Mutating a nanobody against a FlgD/Vpr Ig-like domain-containing protein

The target is a FlgD/Vpr Ig-like domain-containing protein, possibly a single domain of it: MDVSGLSGVSTPAVRSLDLTLAPNPANPRVVISWNLPQAGHLQTDVFDLAGRRVDRLVDGYREAGPGAVAWNGKDASGRAMSSGVYLVRVESAGLSENRSVTLVR

The starting nanobody, numbered sequentially along its chain: QVQLQESGGGLVQAGGSLRLSCAASGNKYDFRIMGWYRQAPGKEREFVAAIAINGITKYADSVKGRFTISRDNAKNTVYLQMNSLKPEDTAVYYCASGVKQYWGQGTQVTVSS

In silico complex, binder last:
């Protein structure tokens, strides 16, 4: 009785996108991997240190479970980005995670 | 769950200096990139400076040579040393983490002529 409100089905502990980047440093390619806990709309973006969006790699519906996309160190117009630190952000259904990646050329 | 607390703002005469601090608590990944933005009355919030956990920095052109961003990773604290201040630097200065994802409350900097 007292455990009915604490059952594993009714109280998920933490929801996470399990965001990983490899290789880091990127030279210049990095694979951005996630694990969606629920199917839904997903956005994957790369930002520079000044806060400008470099590219939007994913913006659409994805199934629950593992997924991935690669960033090739270029902006949306195909221009090569300079060596430096960039932020990768993945967002879905109220979850948002980010990781930095060091781009070397 | 991320908390950012700025300090060090105030009133200073043109040509003077101020040092801003921002103490951060929360998830370590949200502090890999930290920075400062500012907003003057009637203007949009603009980028000032950023620093990554590995020490790489970037500055807005308007502050290069006058402002220095630094960080103490053990304390999760970022600093903005502002030298040679001008009246045009008057603004509310905001600490940010995760590239515009989390914001502090802001600290007022007023530079009188």
């Amino acid at each position: 009785m007292d455990v009915s409100g604490l059952s594993g089905v009714s109280t998920p502990a933490v929801r996470s996108l399990d965001l990983t980047l490899a290789p880091n440093p990127a030279n210049p390619r990095v694979v951005i991997s996630w694990n969606l806990p629920q199917a839904g709309h997903l956005q994957t973006d790369v930002f520079d240190l000044a806060g400008r969006r470099v590219d939007r790699l994913v913006d659409g519906y994805r199934e629950a479970g593992p997924g991935a996309v690669a960033w090739n160190g270029k902006d949306a117009s195909g221009r090569a980005m300079s060596s430096g630190v960039y932020l990768v952000r993945v967002e879905s259904a109220g979850l948002s995670e980010n990781r930095s990646v060091t781009l070397v050329r | 769950q991320v908390q950012l607390q700025e300090s060090g703002g105030g009133l200073v005469q043109a040509g003077g200096s101020l040092r801003l601090s921002c103490a951060a608590s929360g998830n370590k990944y949200d502090f890999r990139i930290m920075g400062w933005y500012r907003q003057a009355p009637g203007k949009e919030r603009e980028f000032v400076a950023a620093i990554a956990i590995n020490g790489i920095t970037k500055y807005a052109d308007s502050v290069k040579g006058r402002f220095t961003i630094s960080r103490d990773n053990a304390k999760n604290t970022v600093y903005l040393q502002m030298n040679s201040l001008k009246p045009e630097d008057t603004a509310v200065y905001y600490c940010a983490s995760g590239v515009k994802q989390y914001w502090g409350q802001g600290t007022q900097v007023t530079v009188s002529s």

All structures and binding outcomes here are computed predictions, not measurements.

1. Arg32→Phe, in the nanobody's CDR1, is predicted to be damaging relative to the starting design, our first reference. Arg32 rests against Ser100 in a target strand, whereas the Phe variant cannot be placed on the target with confidence. A rigid ring with no hydrogen-bonding groups may be a poor partner for a small polar serine.

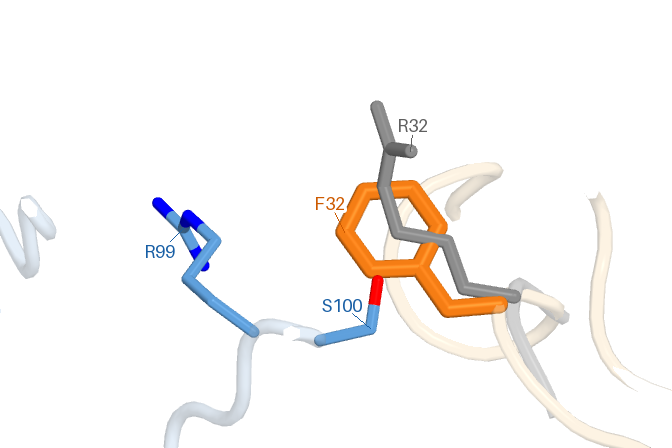
Arg32→Phe laid onto the reference pose near target Arg99 and Ser100, with the old side chain gray, the new one orange and target residues blue. Dashes in these pictures mark polar contacts in a single prediction; a bond that most other predictions lack is treated as absent in the text.

2. Ile56→Tyr, in CDR2, is predicted to be highly advantageous. Ile56 touches only target Val85; tyrosine keeps that contact and also reaches Gly84. Glycine has no side chain, so it leaves a flat patch of backbone that an aromatic ring can cover, which probably explains the gain. This variant becomes the reference.

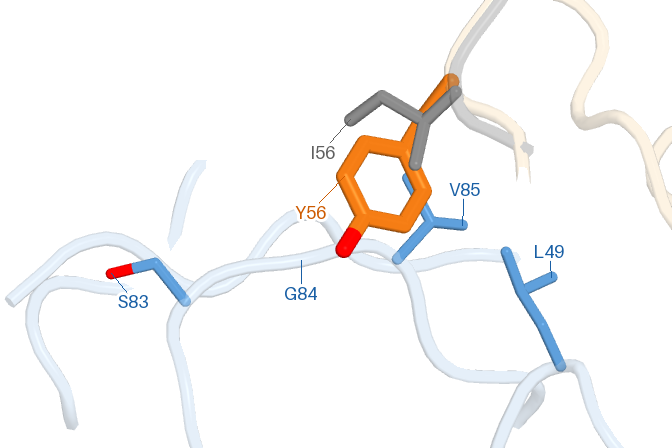
Ile56→Tyr beside target Leu49, Ser83, Gly84 and Val85.

3. For Ile33→Pro, in CDR1, the prediction is severely damaging. Ile33 nestles against the target's Leu49, Val85 and Leu87, a hydrophobic cluster well suited to a branched aliphatic side chain. With proline, no reliable binding arrangement emerges. Proline has less reach and lacks a backbone NH, so it may both underfill the site and distort the nanobody's backbone.

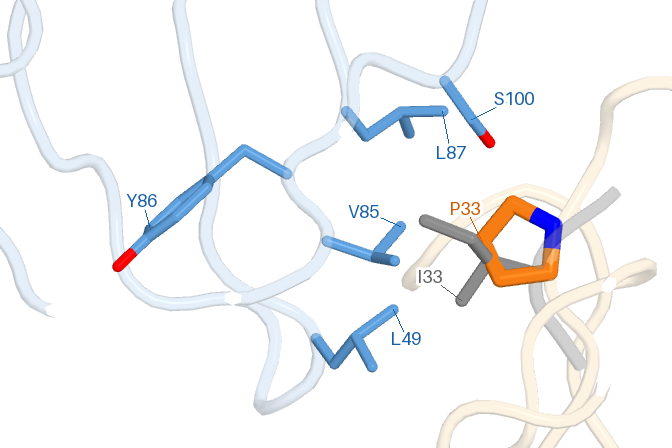
Ile33→Pro with target Leu49, Val85, Leu87 and Ser100.

4. Lys100→Asp, in CDR3, is predicted to be very damaging. Lys100 lies against Gly51 in a target loop. In the variant the nanobody docks differently, and Asp100 forms a salt bridge with target Arg29. A short acidic side chain may be unable to replace lysine's long one at Gly51. Notice that an attractive new contact means little if the original pose is given up.

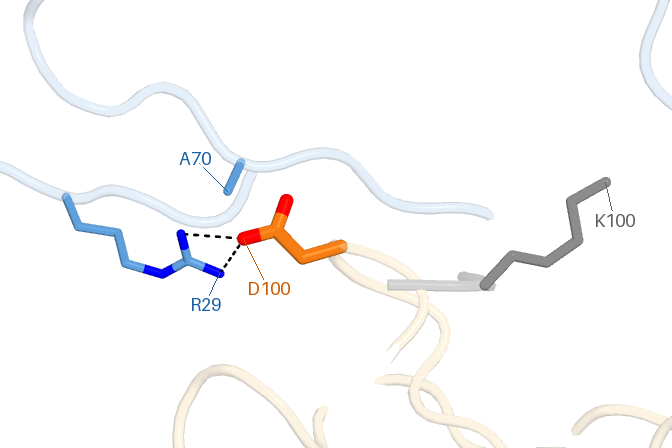
Lys100→Asp near target Arg29 and Ala70, with the reference nanobody laid onto the new pose.

5. Gly98→Glu, also in CDR3, is predicted to be strongly damaging. The backbone of Gly98 hydrogen-bonds to target Arg89, and with glutamate the placement of the nanobody becomes uncertain. An acid might seem a natural partner for that arginine, but the close backbone approach probably leaves little room for a side chain.

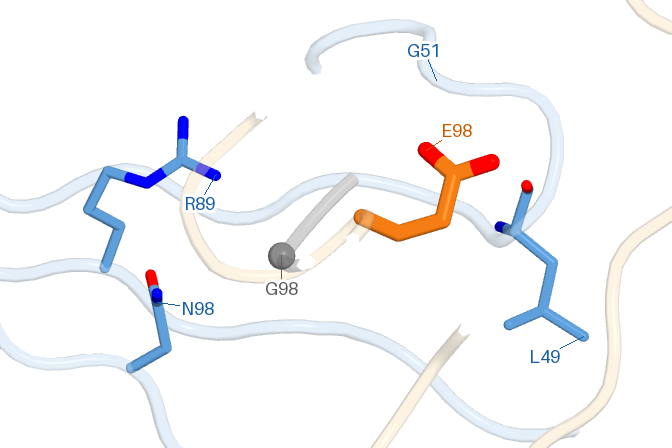
Gly98→Glu laid onto the reference pose, with target Leu49, Gly51, Arg89 and Asn98.

6. Gly98→Arg is predicted to do heavy damage. The arginine hydrogen-bonds to the backbone of target Asp48 and Leu49 in place of glycine's bond to Arg89, and the nanobody's Val99 gains a backbone hydrogen bond to target Asn98. However, Tyr29 loses target Arg99, Asp30 loses target Asn98, and Val99 loses target Phe47. Since both charges fare badly here, the likelier problem is bulk or the loss of glycine's backbone freedom.

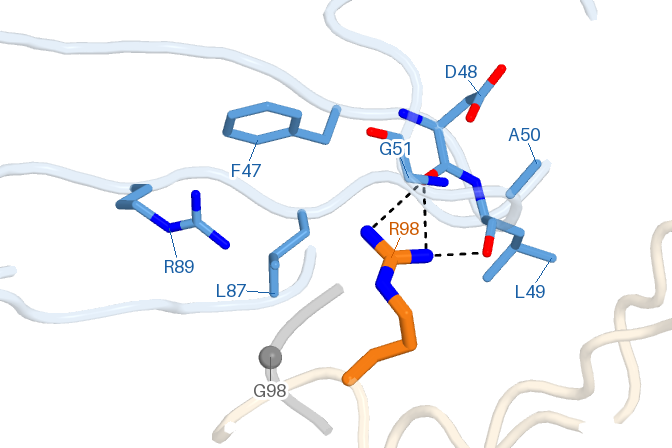
Gly98→Arg among target Phe47, Asp48, Leu49, Leu87 and Arg89.

7. Asp30→Val, in CDR1, comes out as damaging in the prediction. Asp30 hydrogen-bonds to target Asn98, while valine merely grazes it and has no polar group to offer its amide. The nanobody's Gln101 also stops resting against target Arg89. The missing hydrogen bond is the simplest explanation, and Asp30 stays.

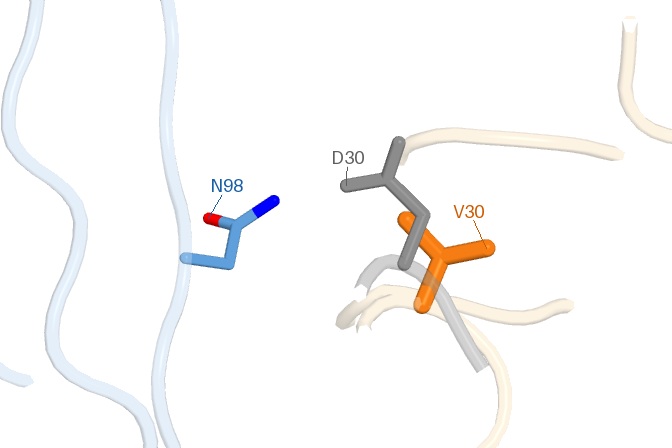
Asp30→Val next to target Asn98.

8. Arg32→Glu is predicted to be advantageous. In the current reference, Arg32 only brushes target Ser100. Glutamate settles against that serine and hydrogen-bonds to both its side chain and its backbone, while neighboring Ile33 gains contact with it too. A carboxylate can accept hydrogen bonds from a hydroxyl and a backbone NH, which neither arginine's charged tip nor phenylalanine's ring does. The new reference carries Tyr56 and Glu32.

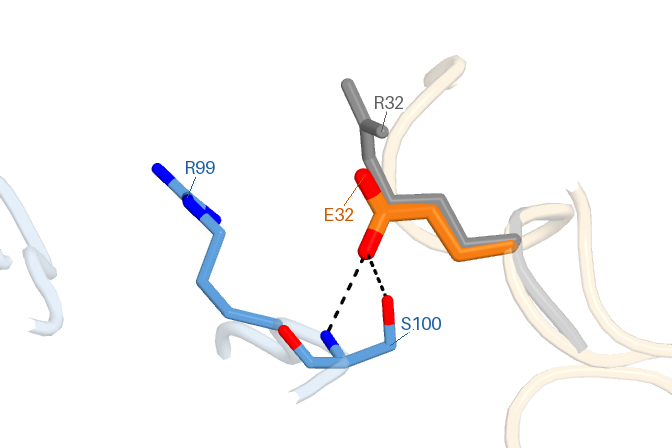
Arg32→Glu with target Arg99 and Ser100.

9. Lys100→Arg is predicted to be tolerated, leaving the design essentially unchanged. Arginine lies against target Gly51 just as lysine does, and a hydrogen bond from the nanobody's Gln101 to target Arg89 disappears without evident cost. Taken with the aspartate variant, this suggests that a long, basic side chain suits the position. With nothing gained, the reference keeps Lys100.

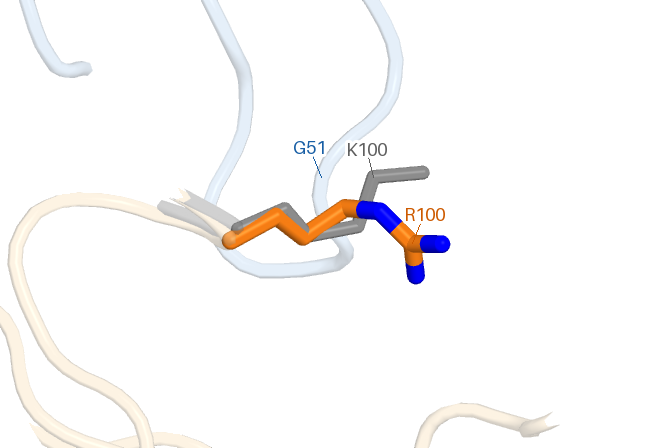
Lys100→Arg against target Gly51.

10. Ile33→Tyr is predicted to be severely damaging. Tyrosine still touches target Leu49 and Leu87 and adds a hydrogen bond to the Leu49 backbone, but gives up isoleucine's contacts with Val85 and Ser100. The hydrogen bonds from Asp30 to target Asn98 and from Gln101 to target Arg89 also go. The ring is probably too large for this site; together with the proline result, that points to a need for a close match in shape.

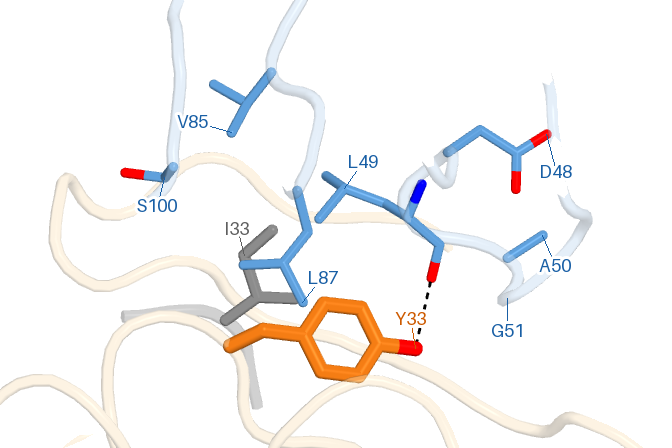
Ile33→Tyr amid target Leu49, Val85, Leu87 and Ser100.

11. Phe31→Thr, in CDR1, is predicted to be advantageous. Neither residue makes lasting contact with the target, and the only change elsewhere is the loss of Gln101's hydrogen bond to target Arg89, so the contacts do not explain the gain. An effect on the shape of CDR1 is possible, but that is conjecture. Thr31 joins Tyr56 and Glu32 in the reference.

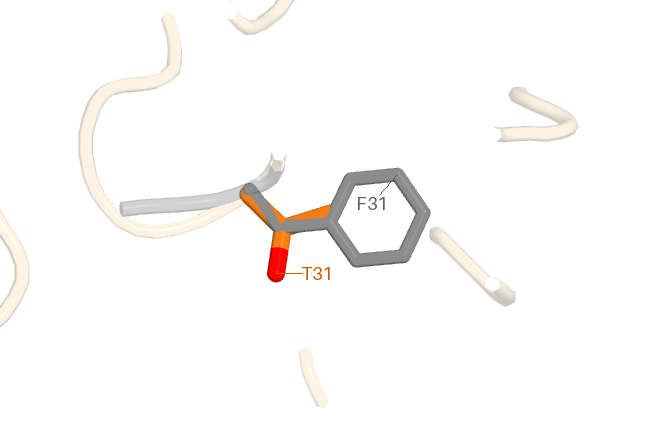
Phe31→Thr, with no target residue close enough to be drawn.

12. With Asp30→Thr, the predicted effect is damaging. Aspartate's hydrogen bond to target Asn98 vanishes, threonine finds no consistent partner, and the nanobody's Ile33 loses touch with target Val85. Threonine is polar, yet like valine it does not preserve the bond. The position seems to need the reach or geometry of aspartate's carboxylate.

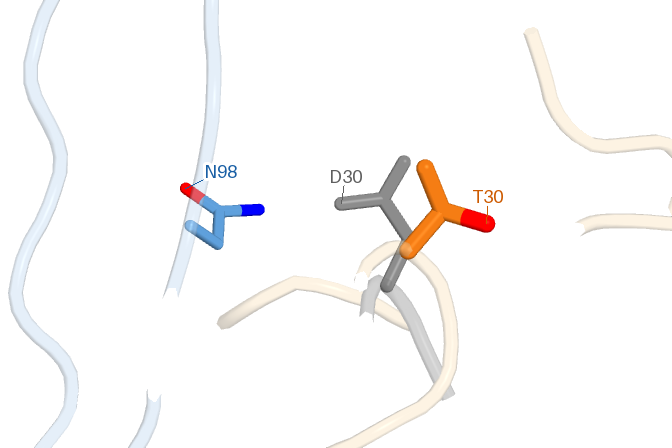
Asp30→Thr near target Asn98.

13. Gly98→Glu, now made in the updated reference, is again predicted to be strongly damaging. Where glycine offers its backbone to target Arg89, glutamate leaves the nanobody without a dependable pose. The mutations acquired in CDR1 do not appear to relax the need for glycine in CDR3.

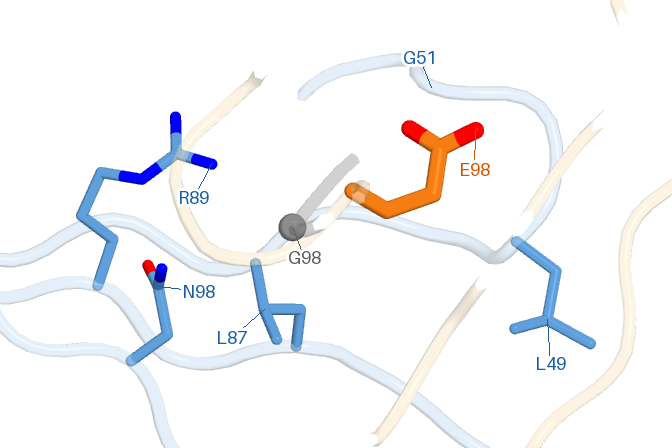
Gly98→Glu laid onto the reference pose, with target Leu49, Gly51, Leu87, Arg89 and Asn98.

14. Ala50→Pro, in the nanobody's CDR2, is predicted to be damaging. Both alanine and proline touch target Leu49, so the contacts give no clear reason. Proline restricts the backbone and removes an NH, and it may strain this part of the nanobody even while the contact survives.

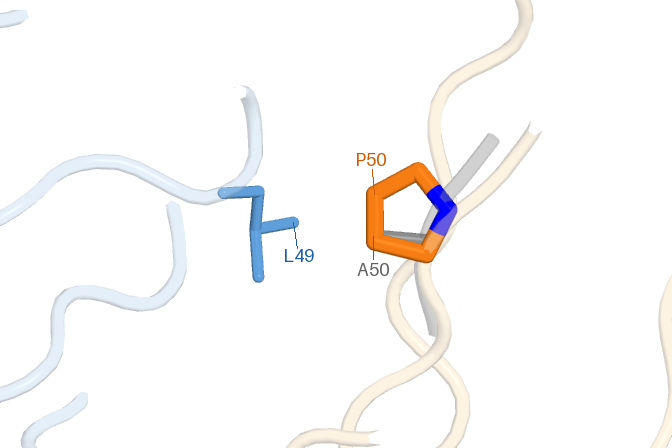
Ala50→Pro against target Leu49.

15. The prediction for Tyr29→Arg, in CDR1, is that it is damaging. Tyr29 leans on target Arg99, and an aromatic ring is generally a good neighbor for a guanidinium group. The new arginine keeps the contact but brings positive charges close together. Repulsion, along with the loss of the ring, plausibly accounts for the setback.

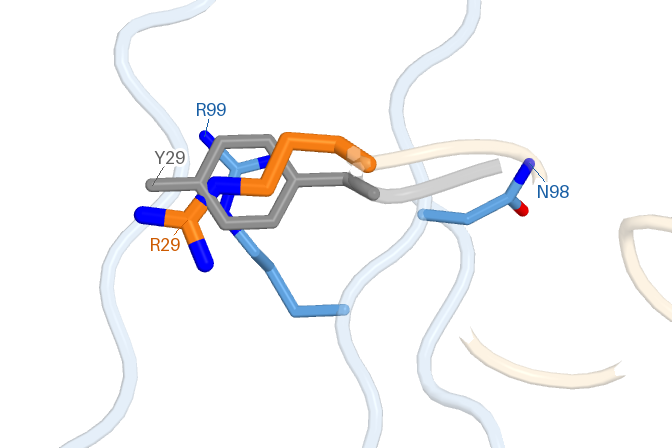
Tyr29→Arg beside target Asn98 and Arg99.

16. Val99→Trp, in CDR3, is predicted to be highly damaging. Like valine, tryptophan touches the target's Phe47, Gly51 and Leu87 and makes a backbone hydrogen bond to Arg89, but the adjacent Lys100 loses contact with target Gly51. That alone hardly explains so large a drop. The bulky indole may crowd a site that valine already fills well.

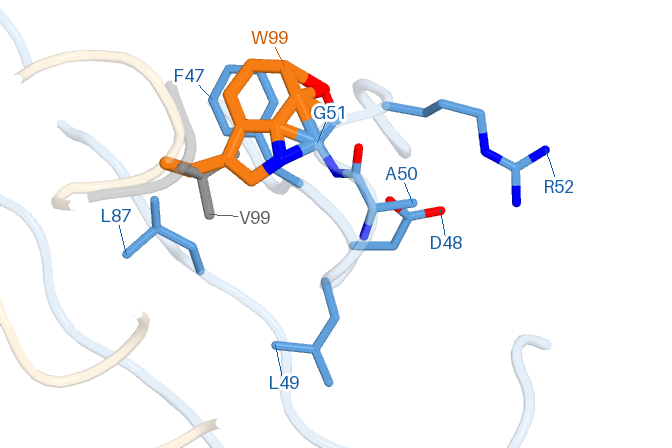
Val99→Trp among target Phe47, Gly51, Arg52 and Leu87.

The best design is the reference established by variant 11, carrying Phe31→Thr, Arg32→Glu and Ile56→Tyr. It is predicted to bind far better than the starting nanobody, and its interface is modelled with confidence.

Its sequence is: QVQLQESGGGLVQAGGSLRLSCAASGNKYDTEIMGWYRQAPGKEREFVAAIAINGYTKYADSVKGRFTISRDNAKNTVYLQMNSLKPEDTAVYYCASGVKQYWGQGTQVTVSS

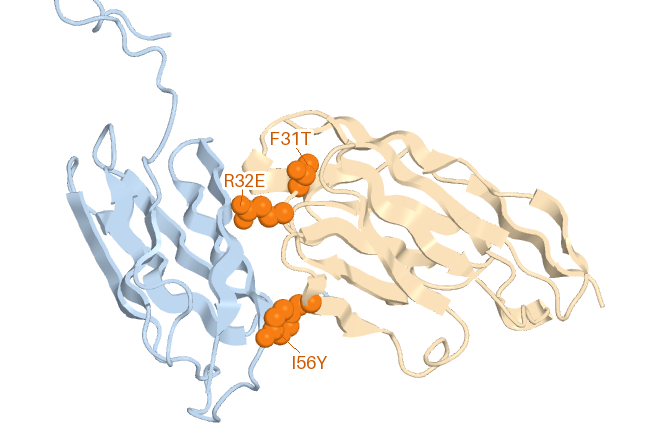
The whole final complex, with the target pale blue, the nanobody pale orange and the side chains that differ from the start shown as orange spheres.

The predictions favor a binder that fits closely over the target's hydrophobic surface of Phe47, Leu49, Val85 and Leu87. On the nanobody, this calls for branched aliphatic side chains at Ile33 and Val99, and a small Ala50 against target Leu49. An aromatic ring is favored at position 56, where tyrosine covers target Gly84 and Val85. In CDR3, Gly98 is best left as glycine, with its backbone and that of Val99 bonding to target Arg89, while position 100 accepts lysine or arginine against target Gly51.

Along the target strand from Asn98 to Ser100, the predictions favor Asp30 to hydrogen-bond with Asn98, Tyr29 to lie against Arg99, and Glu32 to engage Ser100. Threonine is preferred to phenylalanine at position 31, for reasons that remain unclear. The nanobody's Phe47, Ala52, Asn54, Lys58 and Gln101 also contact the target in the final model, but their preferences are untested.

The changes to avoid, by these predictions, are large rings at nanobody positions 32, 33 and 99, proline at 33 or 50, long charged side chains at 98, aspartate at 100, valine or threonine at 30, and a positive charge facing target Arg99. New hydrogen bonds and salt bridges are favored only when they leave the existing fit intact.